The target is a SWIM-type domain-containing protein from Frigoriglobus tundricola, with the sequence: MSATFTGVLPARKSSKHSAIQWRPVTDDTHVAGVLTIHTDRASVAYTVSEFPTDWPGRGFLLAKETAGTEPESERYSVFCAAAGPWGDTCDCKGFTYKATCKHVDAVRALVGNAWL

The starting binder is a nanobody (VHH), with the sequence: QVQLQESGGGLVEAGGSLRLSCLGSGLISSFALMGWFRQAPGKEREFVASIRVRGDSTNYADSVKGRFTISRDNAKNTVYLQMSSLKPEDTAVYYCAGLGLRAYSVWGQGTQVTVSS

Here is the predicted structure of the unmutated complex.
């Protein structure tokens, strides 16, 4: 058990109360840590894994820590472009419609604080 | 699985123009991003331009801003790179690439662009 880091996501659009917690994991070759995103509706924890990409940038898999019932619908791939945030992607529905989402915002906060 | 094929390369005089095309064997709308990269002999592959497949946001390398334009046509399943004011330093193999879900990436085989002085 290592330290837990906390942060607040920007109030971009309709999300006014988004916060994150990050708990790094050092004894797992696949999982970098656990990210918890707190919104006004829910707190959701994700295991975060980094994977290599050919595009300049870093790829991350966020898998919900749910009771193991919906694995494919509960995983999101986040790409953080080296050129800057305009090139970021997420495969969640929110990002698909709005080109922004809590997953990208959270991962960018982790990267920006060098926690990833 | 979508495959990408570039075309439109060739030899052109400095100051000239070319349009590169990137045709997908399957729907390019399945990618989140598409883009162009280039590699000159003895150099690392470098980013040239990218476009979000949903919406029309684009990004360019500083060395090509104002001279190159990336666009897409979903009906033709094609991404284009319009190159203008070409310089000898633009000489390279140009690769089309797509970044899909779960960070799956696809690369074309490349097309040669040679800019003579």

The site on the target combines a loop from Thr53 to Pro56, strand residues including Gly59, Ser77 and Phe79, and helical segments at Pro85 to Gly87 and Phe95 to Lys98. Further loops contribute Ala83, Asp88, Thr89, Asp91 and Ala99. Both chains are numbered sequentially, without an antibody numbering scheme.

All structures and binding effects described here are computed, not measured. Each mutant is built on and compared with the reference, the best design up to that point. Initially this is the starting nanobody, which cannot be placed on the target with confidence.

N59S, in CDR2, leaves predicted affinity essentially unchanged. The binder's Ser59 only grazes the target's Ala83, and so small a polar side chain probably buries too little surface to matter. The substitution is not retained.

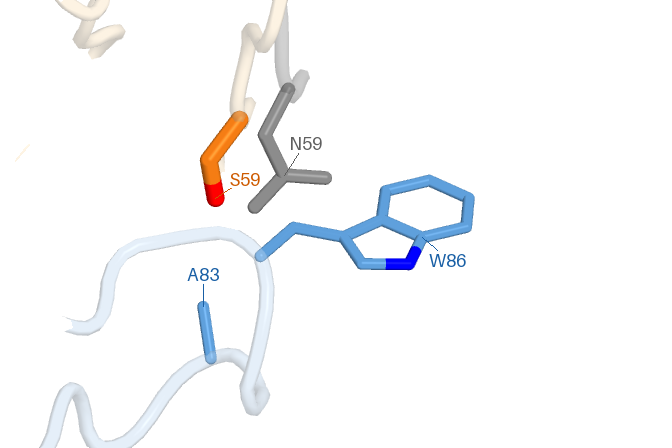
N59S near target Ala83 and Trp86, with the old side chain in gray, the new one in orange and target residues in blue. Throughout, dashed lines are the polar contacts of just the one model drawn; the text goes by what most predictions agree on, which may be fewer bonds.

L33T+R52H+A97W is expected to reduce affinity. It puts a small polar residue in CDR1, shortens a basic side chain in CDR2 and adds a bulky ring at the base of CDR3. The mutant has no reliable binding geometry either, so contacts cannot explain the decline.

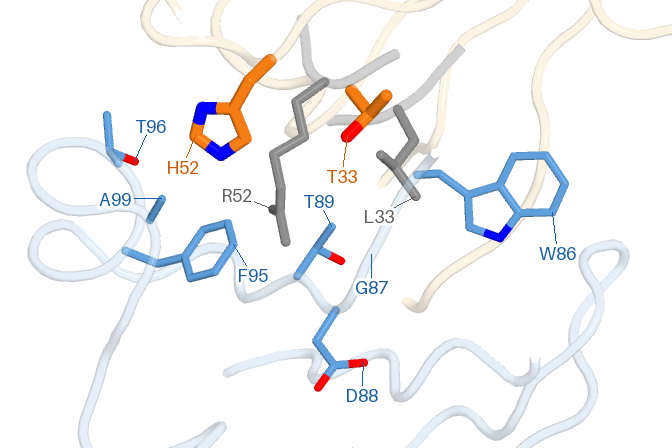
L33T and R52H, shown with target Trp86, Gly87, Asp88, Thr89 and Phe95.

With A32P+G35S, both in CDR1, the modelled interaction gets weaker. Proline restricts the backbone and serine adds a side chain where there was none. Either could disturb the loop, but the placement remains too uncertain to tell.

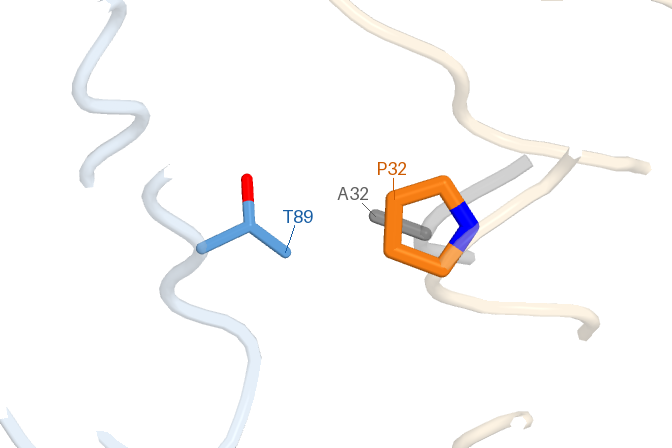
A32P beside target Thr89.

L33F+R52N+T58F also lowers predicted affinity. Aromatic rings enter CDR1 and CDR2, and the binder's Arg52 gives way to a short, neutral amide. No dependable contacts emerge to account for the result.

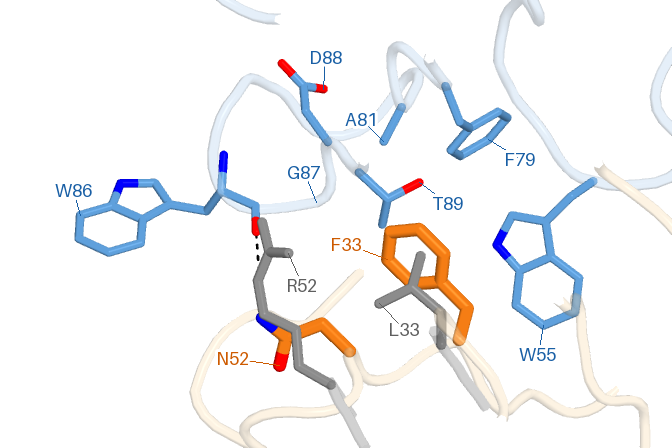
L33F and R52N, shown with target Trp55, Phe79, Trp86 and Thr89.

A103G, in CDR3, makes no appreciable difference to the modelled interaction. The binder's Gly103 lies at the edge of contact with target Phe51, Thr53 and Asp54, but has no side chain to pack against them. The starting design remains the reference.

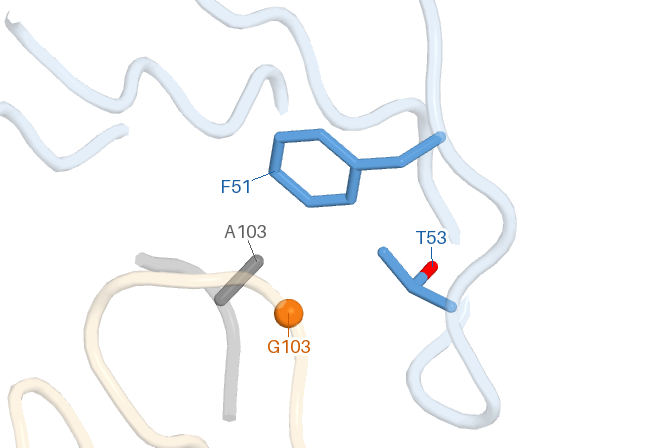
A103G near target Phe51 and Thr53.

Affinity is expected to fall with A97V+S105E. These substitutions add a branched side chain at one end of CDR3 and a negative charge near the other. The complex is again poorly defined, and neither can be singled out.

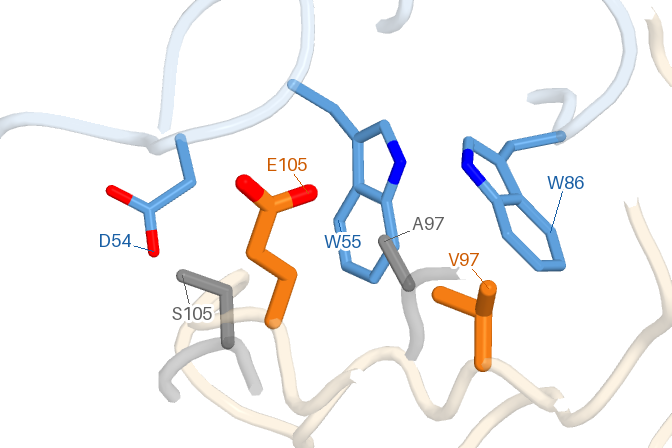
A97V and S105E, shown with target Asp54, Trp55 and Trp86.

G35I, at the end of CDR1, weakens the modelled interaction on its own. No trustworthy contacts show why, although the earlier decline with G35S included is also consistent with there being little room for a side chain here.

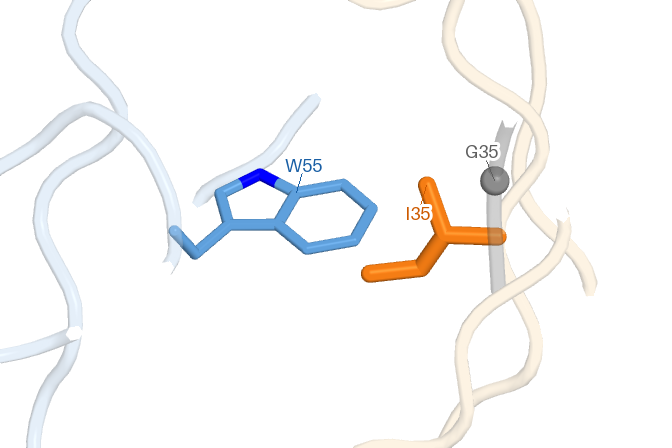
G35I near target Trp55.

For A32T+N59F, predicted affinity stays about level. The binder's Thr32 rests against target Thr89, and its Phe59 against target Ala83 and Trp86. A ring is a plausible partner for that nonpolar patch, but the new contacts bring no net advantage and the pair is set aside.

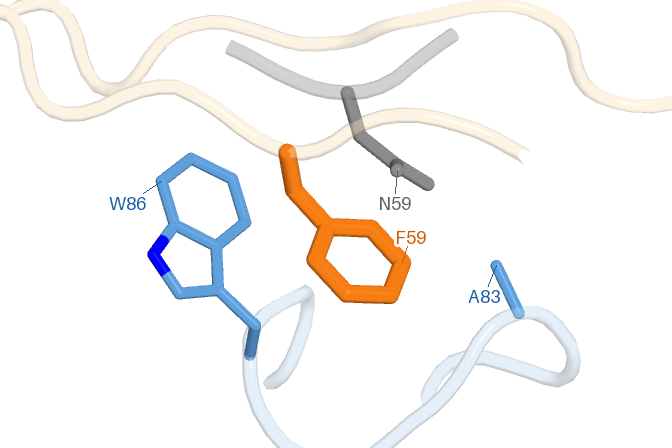
N59F beside target Ala83 and Trp86.

S57D+A103L is expected to enhance affinity greatly. Where the reference had no settled position, the binder's Asp57 in CDR2 now lies against target Trp86, while Leu103 in CDR3 meets target Phe51, Gly59, Ser77 and Phe79. Leucine can cover this partly aromatic surface as alanine and glycine cannot, which may help anchor the loop. The contributions of the two substitutions are not separated, and both pass into the new reference.

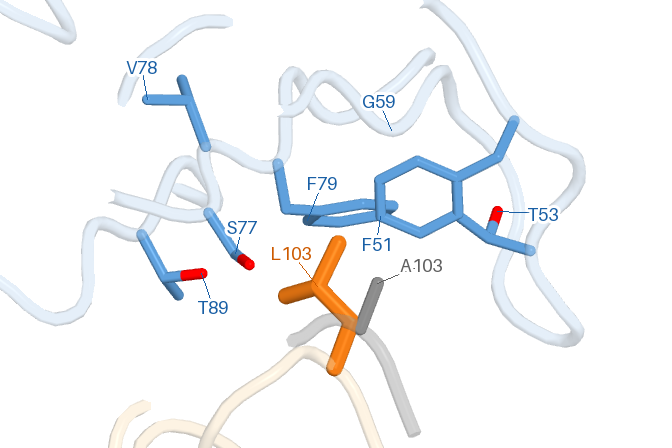
A103L, shown with target Phe51, Gly59, Ser77 and Phe79.

With N59I, the modelled interaction gets stronger. The binder's Asn59 only brushed target Ala83 and Trp86, whereas isoleucine packs against both. A branched hydrocarbon probably suits these methyl and indole groups better than an amide does. Phenylalanine reached the same residues without benefit, but in a different background and alongside A32T, so shape or context may matter as well as hydrophobicity. This mutant becomes the reference.

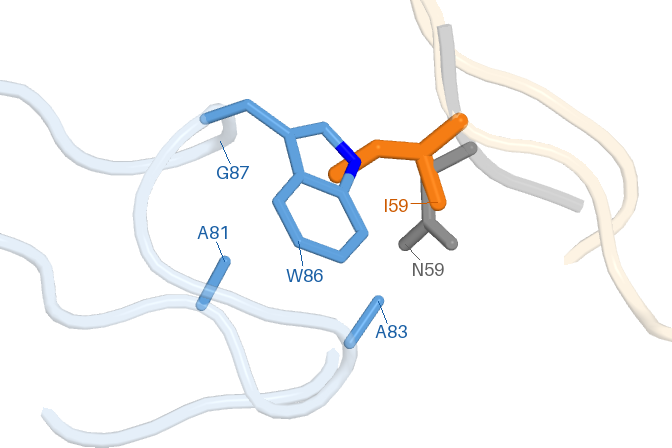
N59I, shown with target Ala81, Ala83, Trp86 and Gly87.

R54I+L99M+L101E raises predicted affinity further. In CDR2, Arg54 touched only target Thr96, while Ile54 nestles against target Phe95, Thr96, Tyr97 and Ala99. In CDR3, Met99 keeps the contacts of Leu99 with target Trp55 and Phe79, and Glu101 makes no lasting contact where Leu101 met target Asp91. The binder's Arg52 also shifts from target Phe95 to Trp86 and Gly87, and its Phe37 gains contact with target Asp54.

The broader nonpolar packing of Ile54 is an attractive explanation, though it is not tested alone. All three substitutions are carried forward.

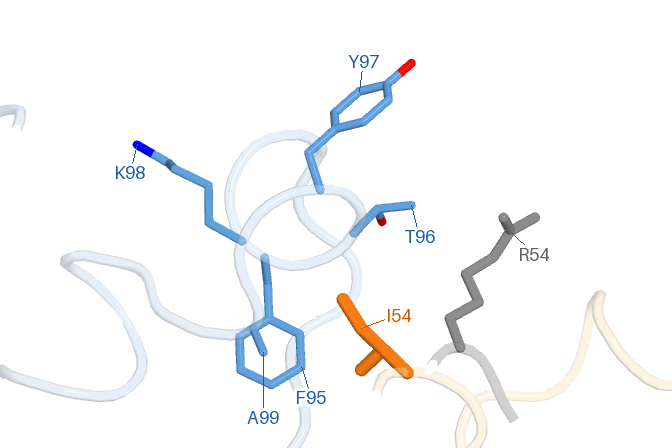
R54I beside the target segment from Phe95 to Ala99.

M99L+Y104D is predicted to bind about as well as the reference. Leucine at binder position 99 contacts target Trp55 and Phe79 just as methionine does, suggesting that either hydrophobic side chain serves. Neither tyrosine nor aspartate at position 104 engages the target consistently. The binder's Glu101 gains contact with target Asp91, while its Phe37 and Ser105 lose packing against target Asp54. The reference is kept.

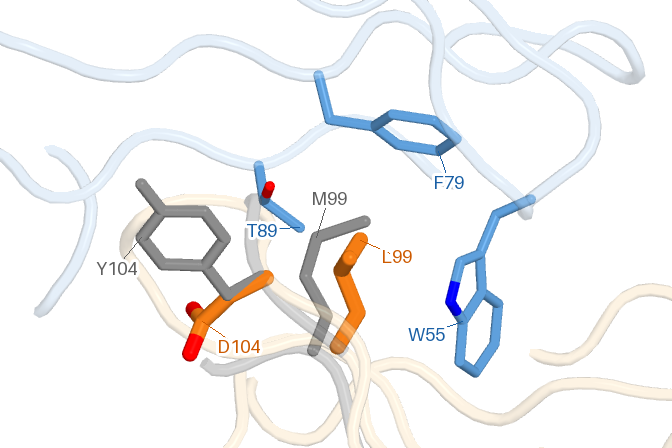
M99L and Y104D, shown with target Trp55, Phe79 and Thr89.

L33G+M99L+E101L is expected to reduce affinity sharply. The binder's Leu33 bridged target Trp55, Phe79 and Thr89, but glycine retains only a glancing contact with Trp55, and the binder's Ala97 loses its contact with that ring too. Leu99 preserves the packing of methionine, and Leu101 just reaches target Asp91. Since both of these leucines were tolerated in earlier designs, removal of the Leu33 side chain is the likeliest cause, presumably by leaving a gap beside the target's aromatic residues.

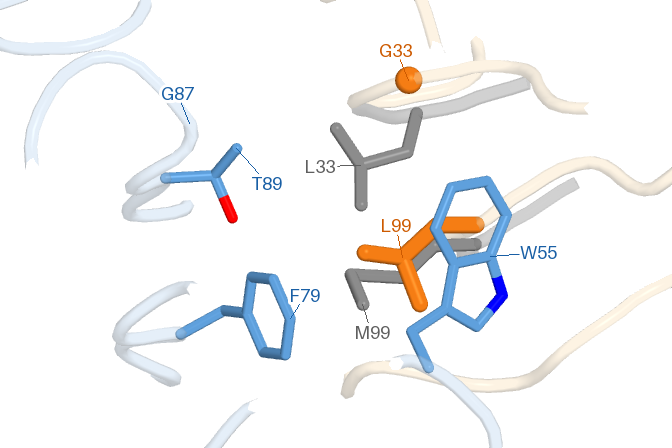
L33G and M99L, shown with target Trp55, Phe79, Gly87 and Thr89.

Under D57Y+S105L, the modelled interaction gets much weaker. The binder's Ser105 formed hydrogen bonds with target Asp54 and Trp55; leucine touches both but has no hydroxyl to offer. Tyr57 still lies against target Trp86, as aspartate did, yet the binder's Ile59 loses contact with that residue and its Ile54 with target Phe95. Both the lost hydrogen bonds and a disturbance of CDR2 by the larger ring may contribute.

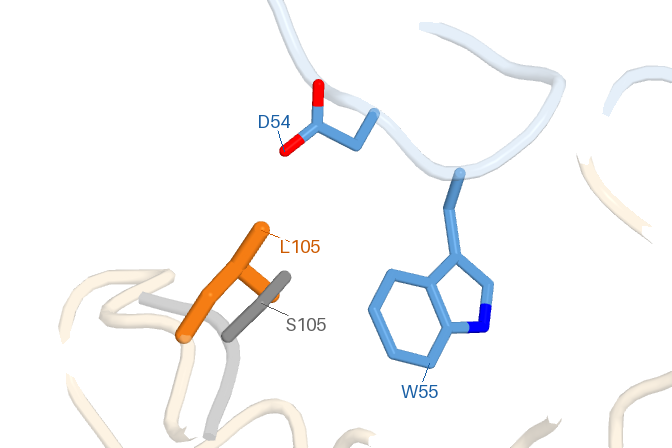
S105L beside target Asp54 and Trp55.

A32S+A97S lowers predicted affinity. The binder's Ala32 sat against target Thr89, which serine scarcely reaches. Its Ser97 keeps the packing of alanine on target Trp55 and even adds a hydrogen bond to it. Other binder residues change partners: Phe37 moves from target Asp54 to Pro56, Phe47 moves from target Pro56 to Ala83, and Arg52 replaces Ile54 against target Phe95. The extra hydrogen bond apparently does not offset the rearranged packing and the cost of burying polar groups.

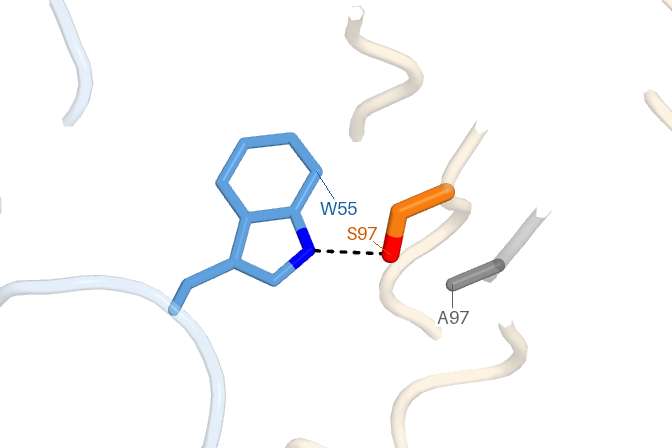
A97S beside target Trp55.

With L33H+M99Q+S105I, affinity is expected to decline. The binder's His33 keeps the contacts of leucine and adds a hydrogen bond to the backbone of target Gly87. However, Gln99 retains target Trp55 while losing Phe79, and Ile105 touches target Asp54 and Trp55 without the hydrogen bonds of serine. The binder's Ile59 also loses contact with target Trp86. The losses plausibly outweigh the new bond, but the three effects cannot be disentangled.

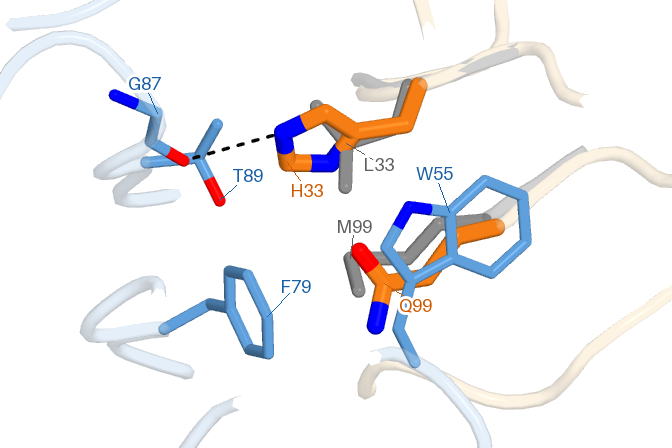
L33H and M99Q, shown with target Trp55, Phe79, Gly87 and Thr89.

The best design overall carries R54I+S57D+N59I+L99M+L101E+A103L. It has a confidently modelled interface and is predicted to bind far more strongly than the starting nanobody.

Its sequence is: QVQLQESGGGLVEAGGSLRLSCLGSGLISSFALMGWFRQAPGKEREFVASIRVIGDDTIYADSVKGRFTISRDNAKNTVYLQMSSLKPEDTAVYYCAGMGERLYSVWGQGTQVTVSS

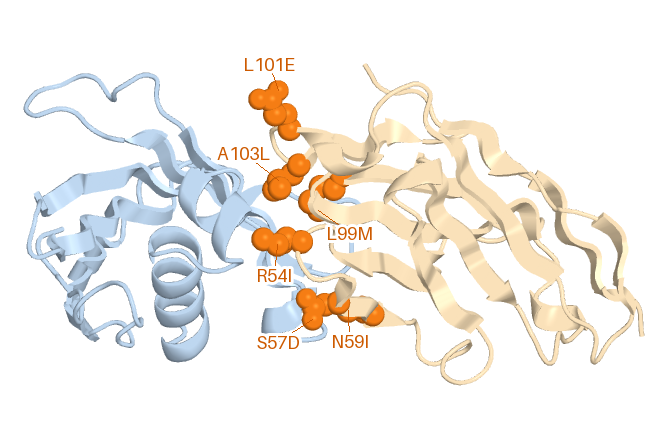
The whole final complex, with the target in pale blue, the binder in pale orange and side chains that differ from the start as orange spheres.

The predictions favor a binder that surrounds the target's Trp55 and Phe79 with nonpolar side chains. Binder Leu33 and methionine or leucine at position 99 contact both rings, while Ala97, Ser50 and the framework residue Phe37 adjoin Trp55. Nearby, binder Leu103 covers target Gly59 and Ser77, Phe47 meets target Pro56, and Trp107 meets target Asp54. In CDR2, the favored design places Ile59 on target Ala83 and Trp86, Asp57 against the same tryptophan, and Ile54 on the target's Phe95, Thr96, Tyr97 and Ala99.

Polar groups are favored at specific points. Binder Ser105 hydrogen-bonds to target Asp54 and Trp55, and binder Arg52 to the backbone of target Trp86 and Asp88. Binder positions 101 and 104 make no steady contact and appear more permissive.

The models argue against replacing the binder's Leu33, Gly35, Arg52, Ala97 or Ser105, since every mutant altering one of them has lower predicted affinity, although only G35I is tested alone. The same caution applies to a bulky ring at position 57 or a polar residue at position 99. An added hydrogen bond is not enough to improve the predicted interaction when the surrounding packing is disturbed.